The target is a SnoaL-like domain-containing protein from Frankiaceae.

Target sequence: MDLADRLALGELPARYGDLIDDRNWRDLDQIFLADATFEIPGQVLDGLAEIRAFMVQARHPRTHIMTNIYVDETPDGVILRFRLVGMRPDGRISSGRYRDVVVRRPDGWRVARRVFTATPYEESA

Starting minibinder sequence: GLSRETQATIAIGFLKQWLENTEDEEDREEYERAIELLEENGSDEEVFIGPYAELLEYIMDFAI

All structures and binding outcomes here were predicted by computer, not measured.

The first design changed T to V at position 6, in the binder's first helix, where threonine only grazed the target's Q43. It came out ahead in the prediction and became the incumbent. Valine made equally little contact, so the site itself offered no clear explanation, although the binder's T9 and Q17 now rested against the target's G42 and P41, respectively.

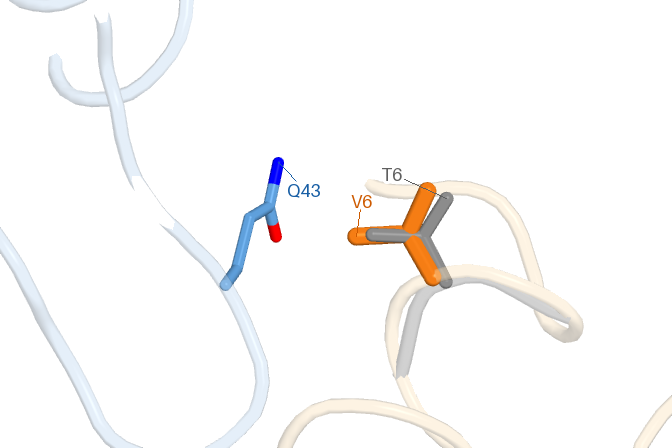
T to V at position 6 beside target Q43, with the old side chain gray, the new one orange and the target blue. Here and below, any dashes link polar atoms that lie close in one sampled model; only those that persist from model to model count as bonds in the text.

Next came F to L at position 14, whose ring lay against the target's P41, F116 and A118. This design fell far behind in the prediction and was dropped. The model could not place the binder reliably, which suggested that leucine fitted this patch poorly.

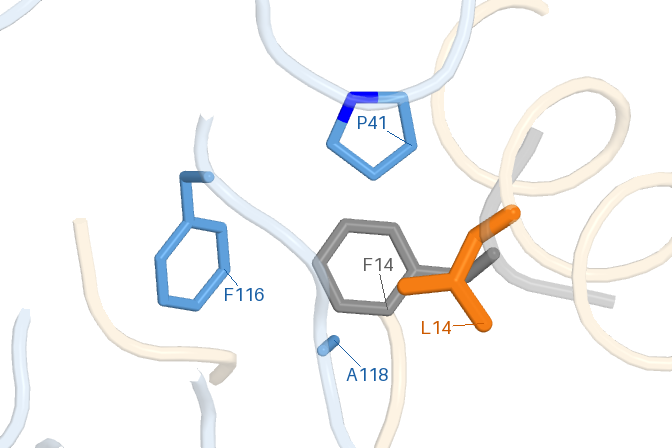
F to L at position 14, with target P41, F116 and A118.

Three replacements arrived together: T to S at position 9, F to Q at position 62 and I to V at position 64. On the target, the threonine had touched G42, the phenylalanine S94, S95 and F116, and the isoleucine F38, I40 and F116, with its backbone hydrogen-bonded to Y16 and H64. The combination was more likely to bind, by the model, and all three were kept.

The new serine hydrogen-bonded to the target's Q43 and G42 backbone, and the glutamine to its S94. The valine nestled against target I40, F54 and F116, its backbone bonding to Y16 and Y98. Better pairing of polar groups may have helped, but no single replacement could take the credit.

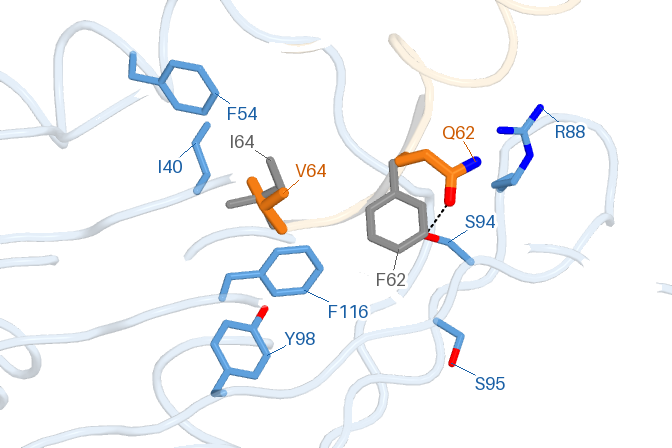
I to V at position 64 and F to Q at position 62, with target residues including I40, F54, S94, Y98 and F116.

T to R at position 22 altered a loop residue that brushed the target's P120. The prediction was about level, and the incumbent stayed. Arginine leaned on that proline and hydrogen-bonded to the target's E122 backbone, perhaps gaining too little to offset the cost of fixing a flexible side chain.

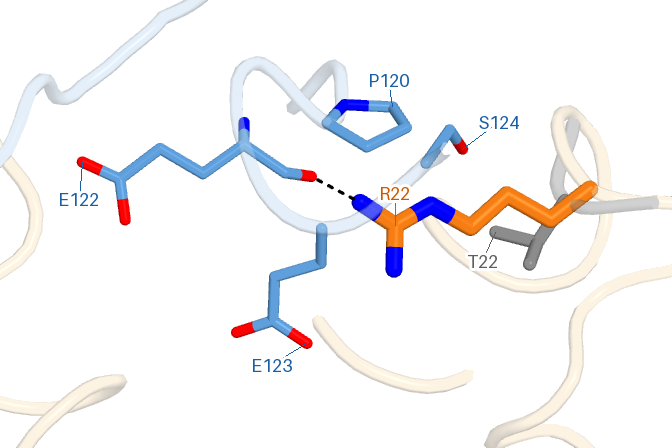
T to R at position 22, with target P120, E122, E123 and S124.

The same threonine beside the target's P120 was then exchanged differently, T to H at position 22. This design came out behind in the prediction and was set aside. Histidine found no lasting partner, and the binder's F14 and Q17 both lost the target's P41, hinting that the first helix had shifted.

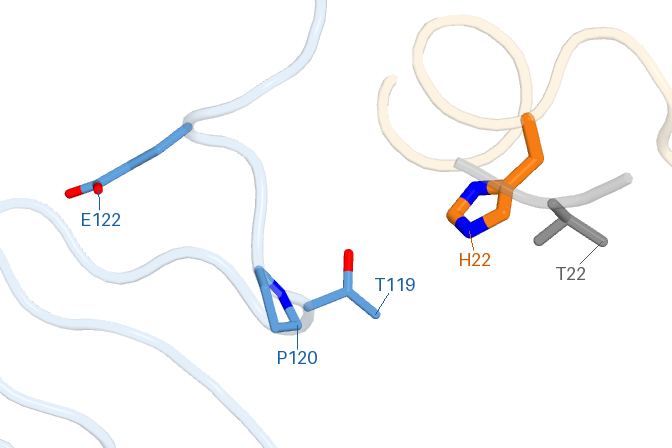
T to H at position 22, with target T119, P120 and E122.

In the fourth helix, Y to D at position 58 replaced a ring lying against the target's R88, R92 and Y121. The model rated binding more likely, making this the incumbent. Aspartate formed salt bridges with both arginines, so a negative charge probably suited this positive patch better than aromatic bulk.

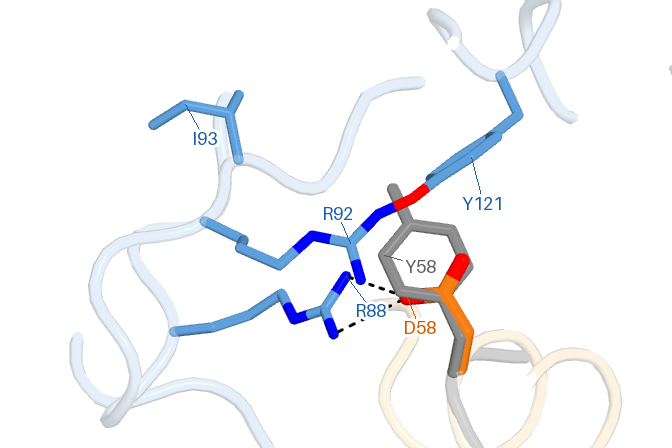
Y to D at position 58, with target R88, R92, I93 and Y121.

Another design combined F to L at position 14, D to N at position 27 and A to F at position 63. On the target, the phenylalanine had covered P41, F116 and A118, the aspartate had sat near the similarly charged E123, and the alanine had touched P61 and L84. The result trailed far behind in the prediction, and none was kept.

Leucine held only the target's P41, asparagine made scant contact, and the new ring at position 63 lay against target I40, P41 and F116. Leucine was a plausible culprit, having fared badly alone, though the others may have contributed.

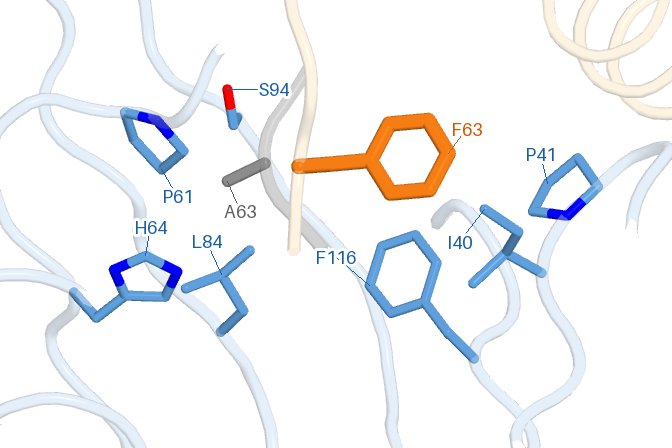
A to F at position 63, with target residues including I40, P41, P61, L84 and F116.

V to G at position 6, G to Q at position 13 and F to Y at position 14 all fell within the first helix. Valine had touched the target's Q43, glycine had skimmed its P41 and G42, and phenylalanine had met its P41, F116 and A118. Binding was far less likely, by the model, so the incumbent stood. No dependable arrangement emerged, and a loosened helix, crowding and the added hydroxyl were all possible causes.

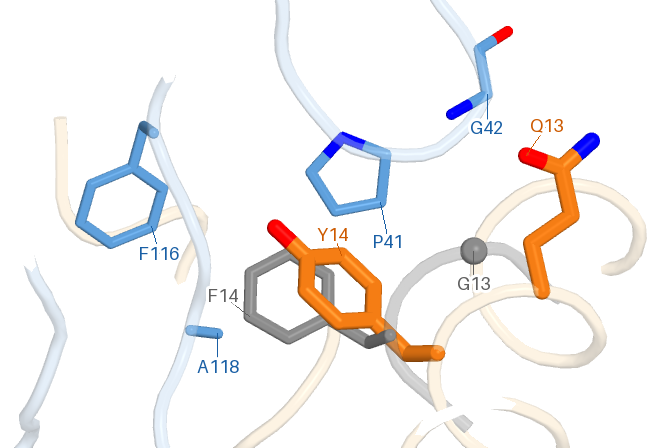
F to Y at position 14 and G to Q at position 13, with target P41, G42, F116 and A118.

F to Q at position 14 changed only the residue facing the target's P41, F116 and A118. It landed far behind in the prediction and was discarded. Glutamine retained just the proline contact, and the binder's Q17 lost its hydrogen bond to the target's A118 backbone. A polar amide was probably a poor match for this greasy surface.

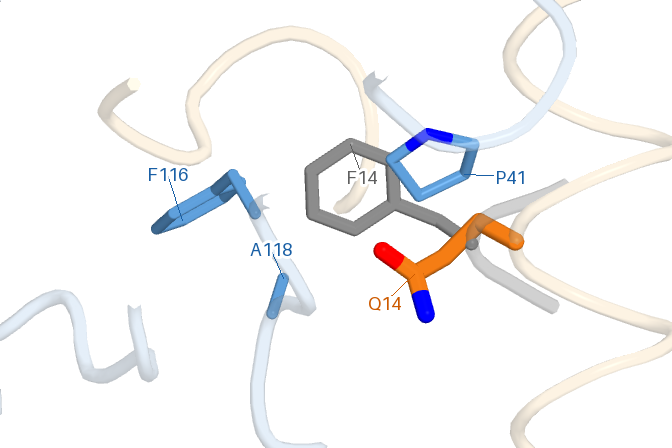
F to Q at position 14, with target P41, F116 and A118.

The following design joined W to F at position 18, A to S at position 63 and V to L at position 64. Tryptophan had spanned the target's A118, T119 and P120, alanine its P61 and L84, and valine its I40, F54 and F116. The set came out behind in the prediction and was not retained.

Serine and leucine preserved their predecessors' contacts and added hydrogen bonds, but phenylalanine reached only the target's P120. The smaller ring may have cost more than those bonds returned, though its effect was not isolated.

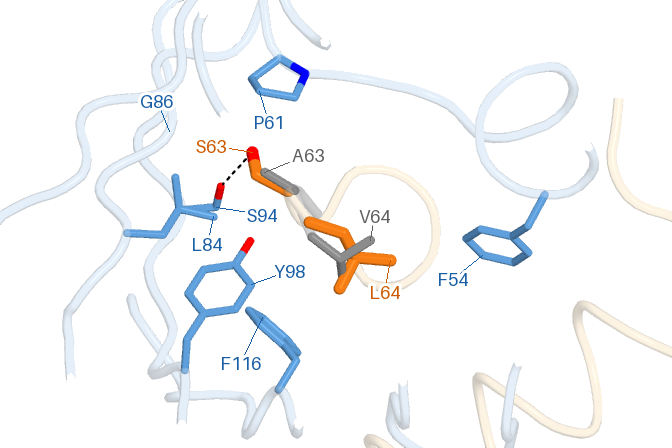
V to L at position 64 and A to S at position 63, with target residues including F54, P61, L84, S94 and F116.

A to T at position 63 replaced the alanine that touched the target's P61 and L84 and bonded through its backbone to target S94. The model judged this design less likely to bind, and alanine remained. Threonine gave up those contacts for a hydrogen bond to the target's R59 backbone, perhaps because its branched side chain did not fit the original spot.

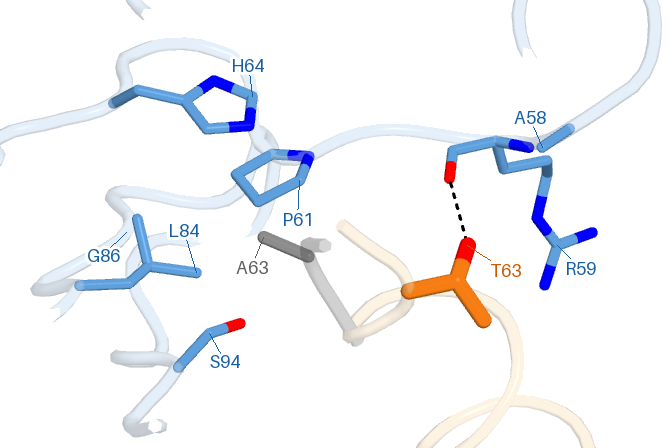
A to T at position 63, with target residues including R59, P61, L84 and S94.

With A to G at position 63, the methyl group against the target's P61 and L84 was removed. This design moved ahead in the prediction and took over as the incumbent. Glycine made only faint contact, but the binder's D58 and D61 gained contacts with the target's R88, and binder Q62 now bonded to target S94 through its backbone. A smaller, more flexible residue may have let its neighbors settle.

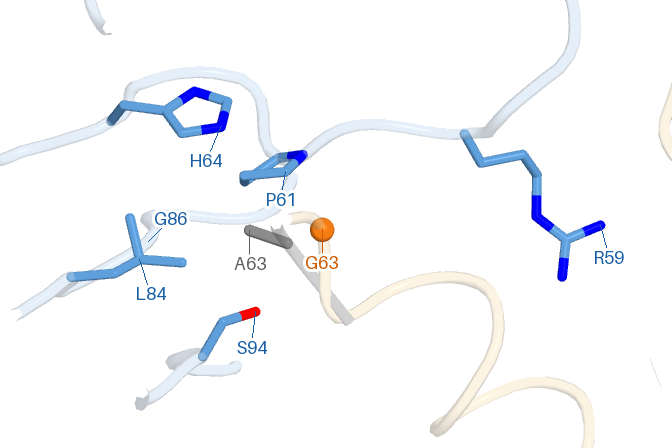
A to G at position 63, with target residues including R59, P61, L84 and S94.

M to L at position 60 swapped a side chain resting on the target's R59. The prediction hardly moved, and methionine stayed. Leucine met the same arginine, suggesting that either nonpolar chain could serve.

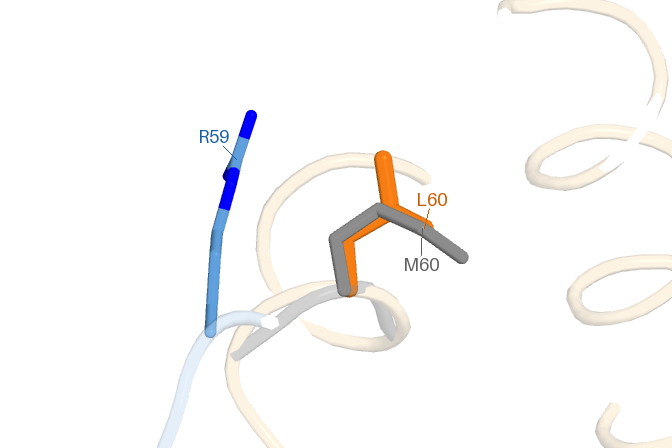
M to L at position 60, with target R59.

Then came G to F at position 13, where glycine lightly touched the target's P41 and G42. By the model, the design was far less likely to bind, and it was dropped. The binder had no reliable placement, possibly because the helix passed too close to the target to admit a ring.

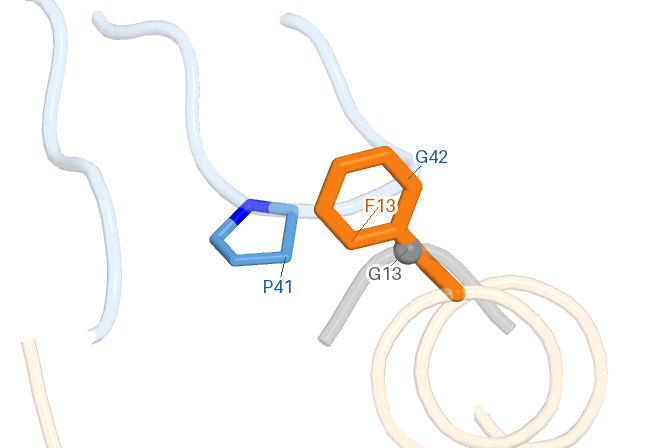
G to F at position 13, with target P41 and G42.

D to N at position 61 neutralized a residue that formed a salt bridge with the target's R59 and touched its R88. The design ran about even in the prediction and was not adopted. Asparagine hydrogen-bonded to target R59, which may have made up for the missing charge.

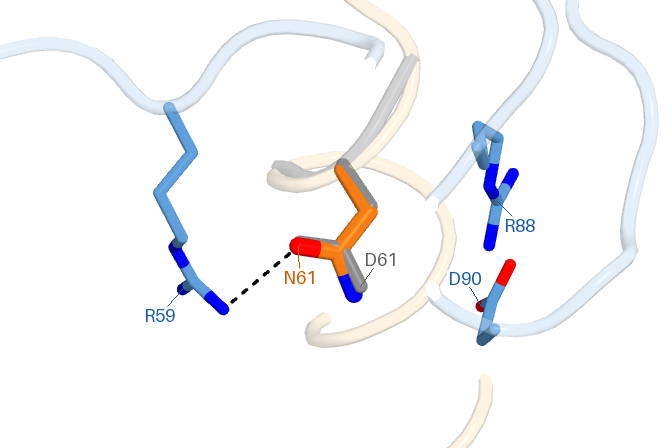
D to N at position 61, with target R59, R88 and D90.

E to S at position 23 involved a loop residue with no consistent target partner. Predicted binding was essentially unchanged, leaving the incumbent in place. Serine found no partner either, as might be expected away from the interface.

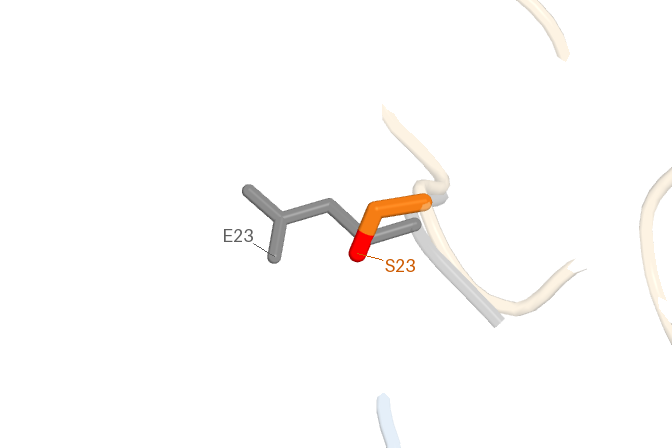
E to S at position 23, with no target residue near enough to draw.

W to V at position 18 exchanged the ring lying along the target's A118, T119 and P120. The prediction put this design far behind, so tryptophan stayed. Valine merely grazed target Y121, while the binder's F14 lost target P41 and F116. The broad ring probably helped seat this whole stretch of helix.

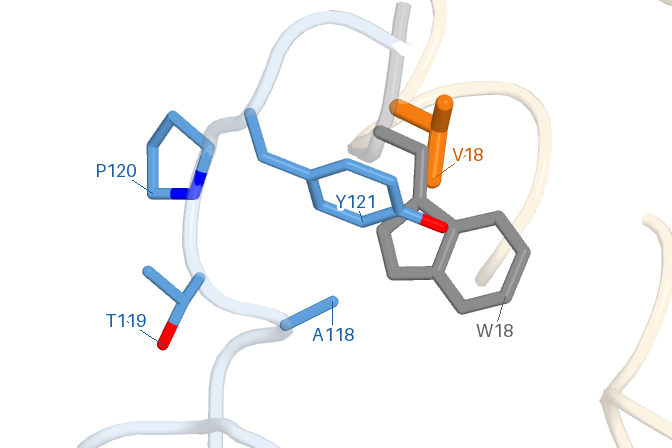
W to V at position 18, with target A118, T119, P120 and Y121.

F to V at position 14 returned to the side chain against the target's P41, F116 and A118. It came out roughly level in the prediction, and the incumbent held. Valine kept target P41 and A118, so a ring was apparently not essential. The contacts did not explain why valine was tolerated when leucine was not, although leucine had been tried on earlier incumbents.

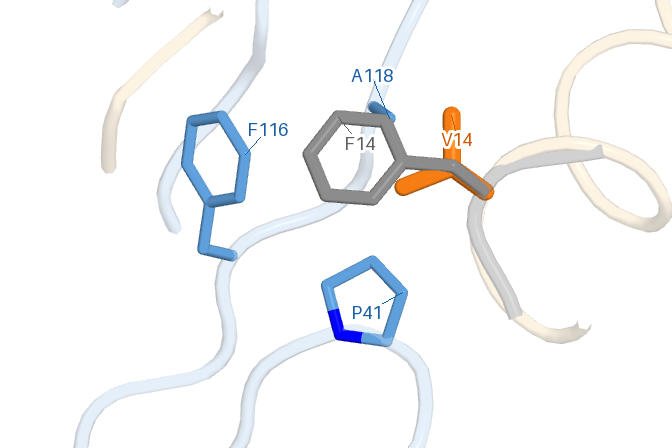
F to V at position 14, with target P41, F116 and A118.

The best design overall came out far ahead of the start in the prediction, with a confidently modelled interface. It carried T to V at position 6, T to S at position 9, Y to D at position 58, F to Q at position 62, A to G at position 63 and I to V at position 64.

Final sequence: GLSREVQASIAIGFLKQWLENTEDEEDREEYERAIELLEENGSDEEVFIGPYAELLEDIMDQGV

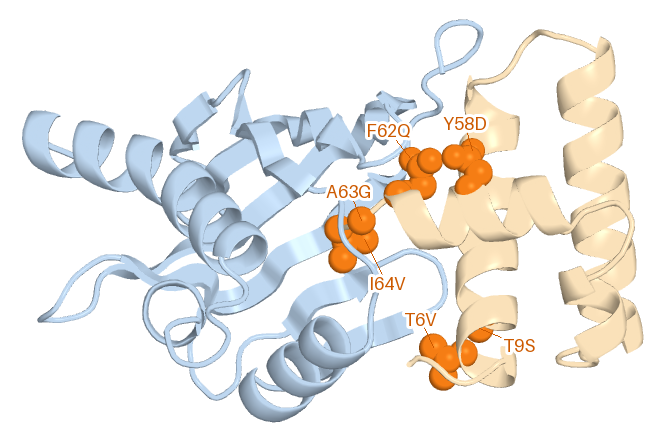
The whole final complex, with the target pale blue, the binder pale orange and side chains that differ from the start as orange spheres.

Along the binder's first helix, the predictions favored valine at position 6, phenylalanine or valine at position 14 against the target's P41 and A118, and tryptophan at position 18 across its A118 to P120. The binder's L2 and I10, on target F54, and its Q17, bonded to the target's A118 backbone, also carried the interface but were never varied.

At the binder's other end, they favored aspartate at position 58 for the target's R88 and R92, aspartate or asparagine at position 61 for its R59, and glycine at position 63. The binder's polar S9 and Q62 and its nonpolar V64, tucked against target F38, I40 and F116, were supported only as a group. The choices to avoid, by the model, were bulk at position 13, leucine or glutamine at 14, a small side chain at 18, histidine at 22 and threonine at 63.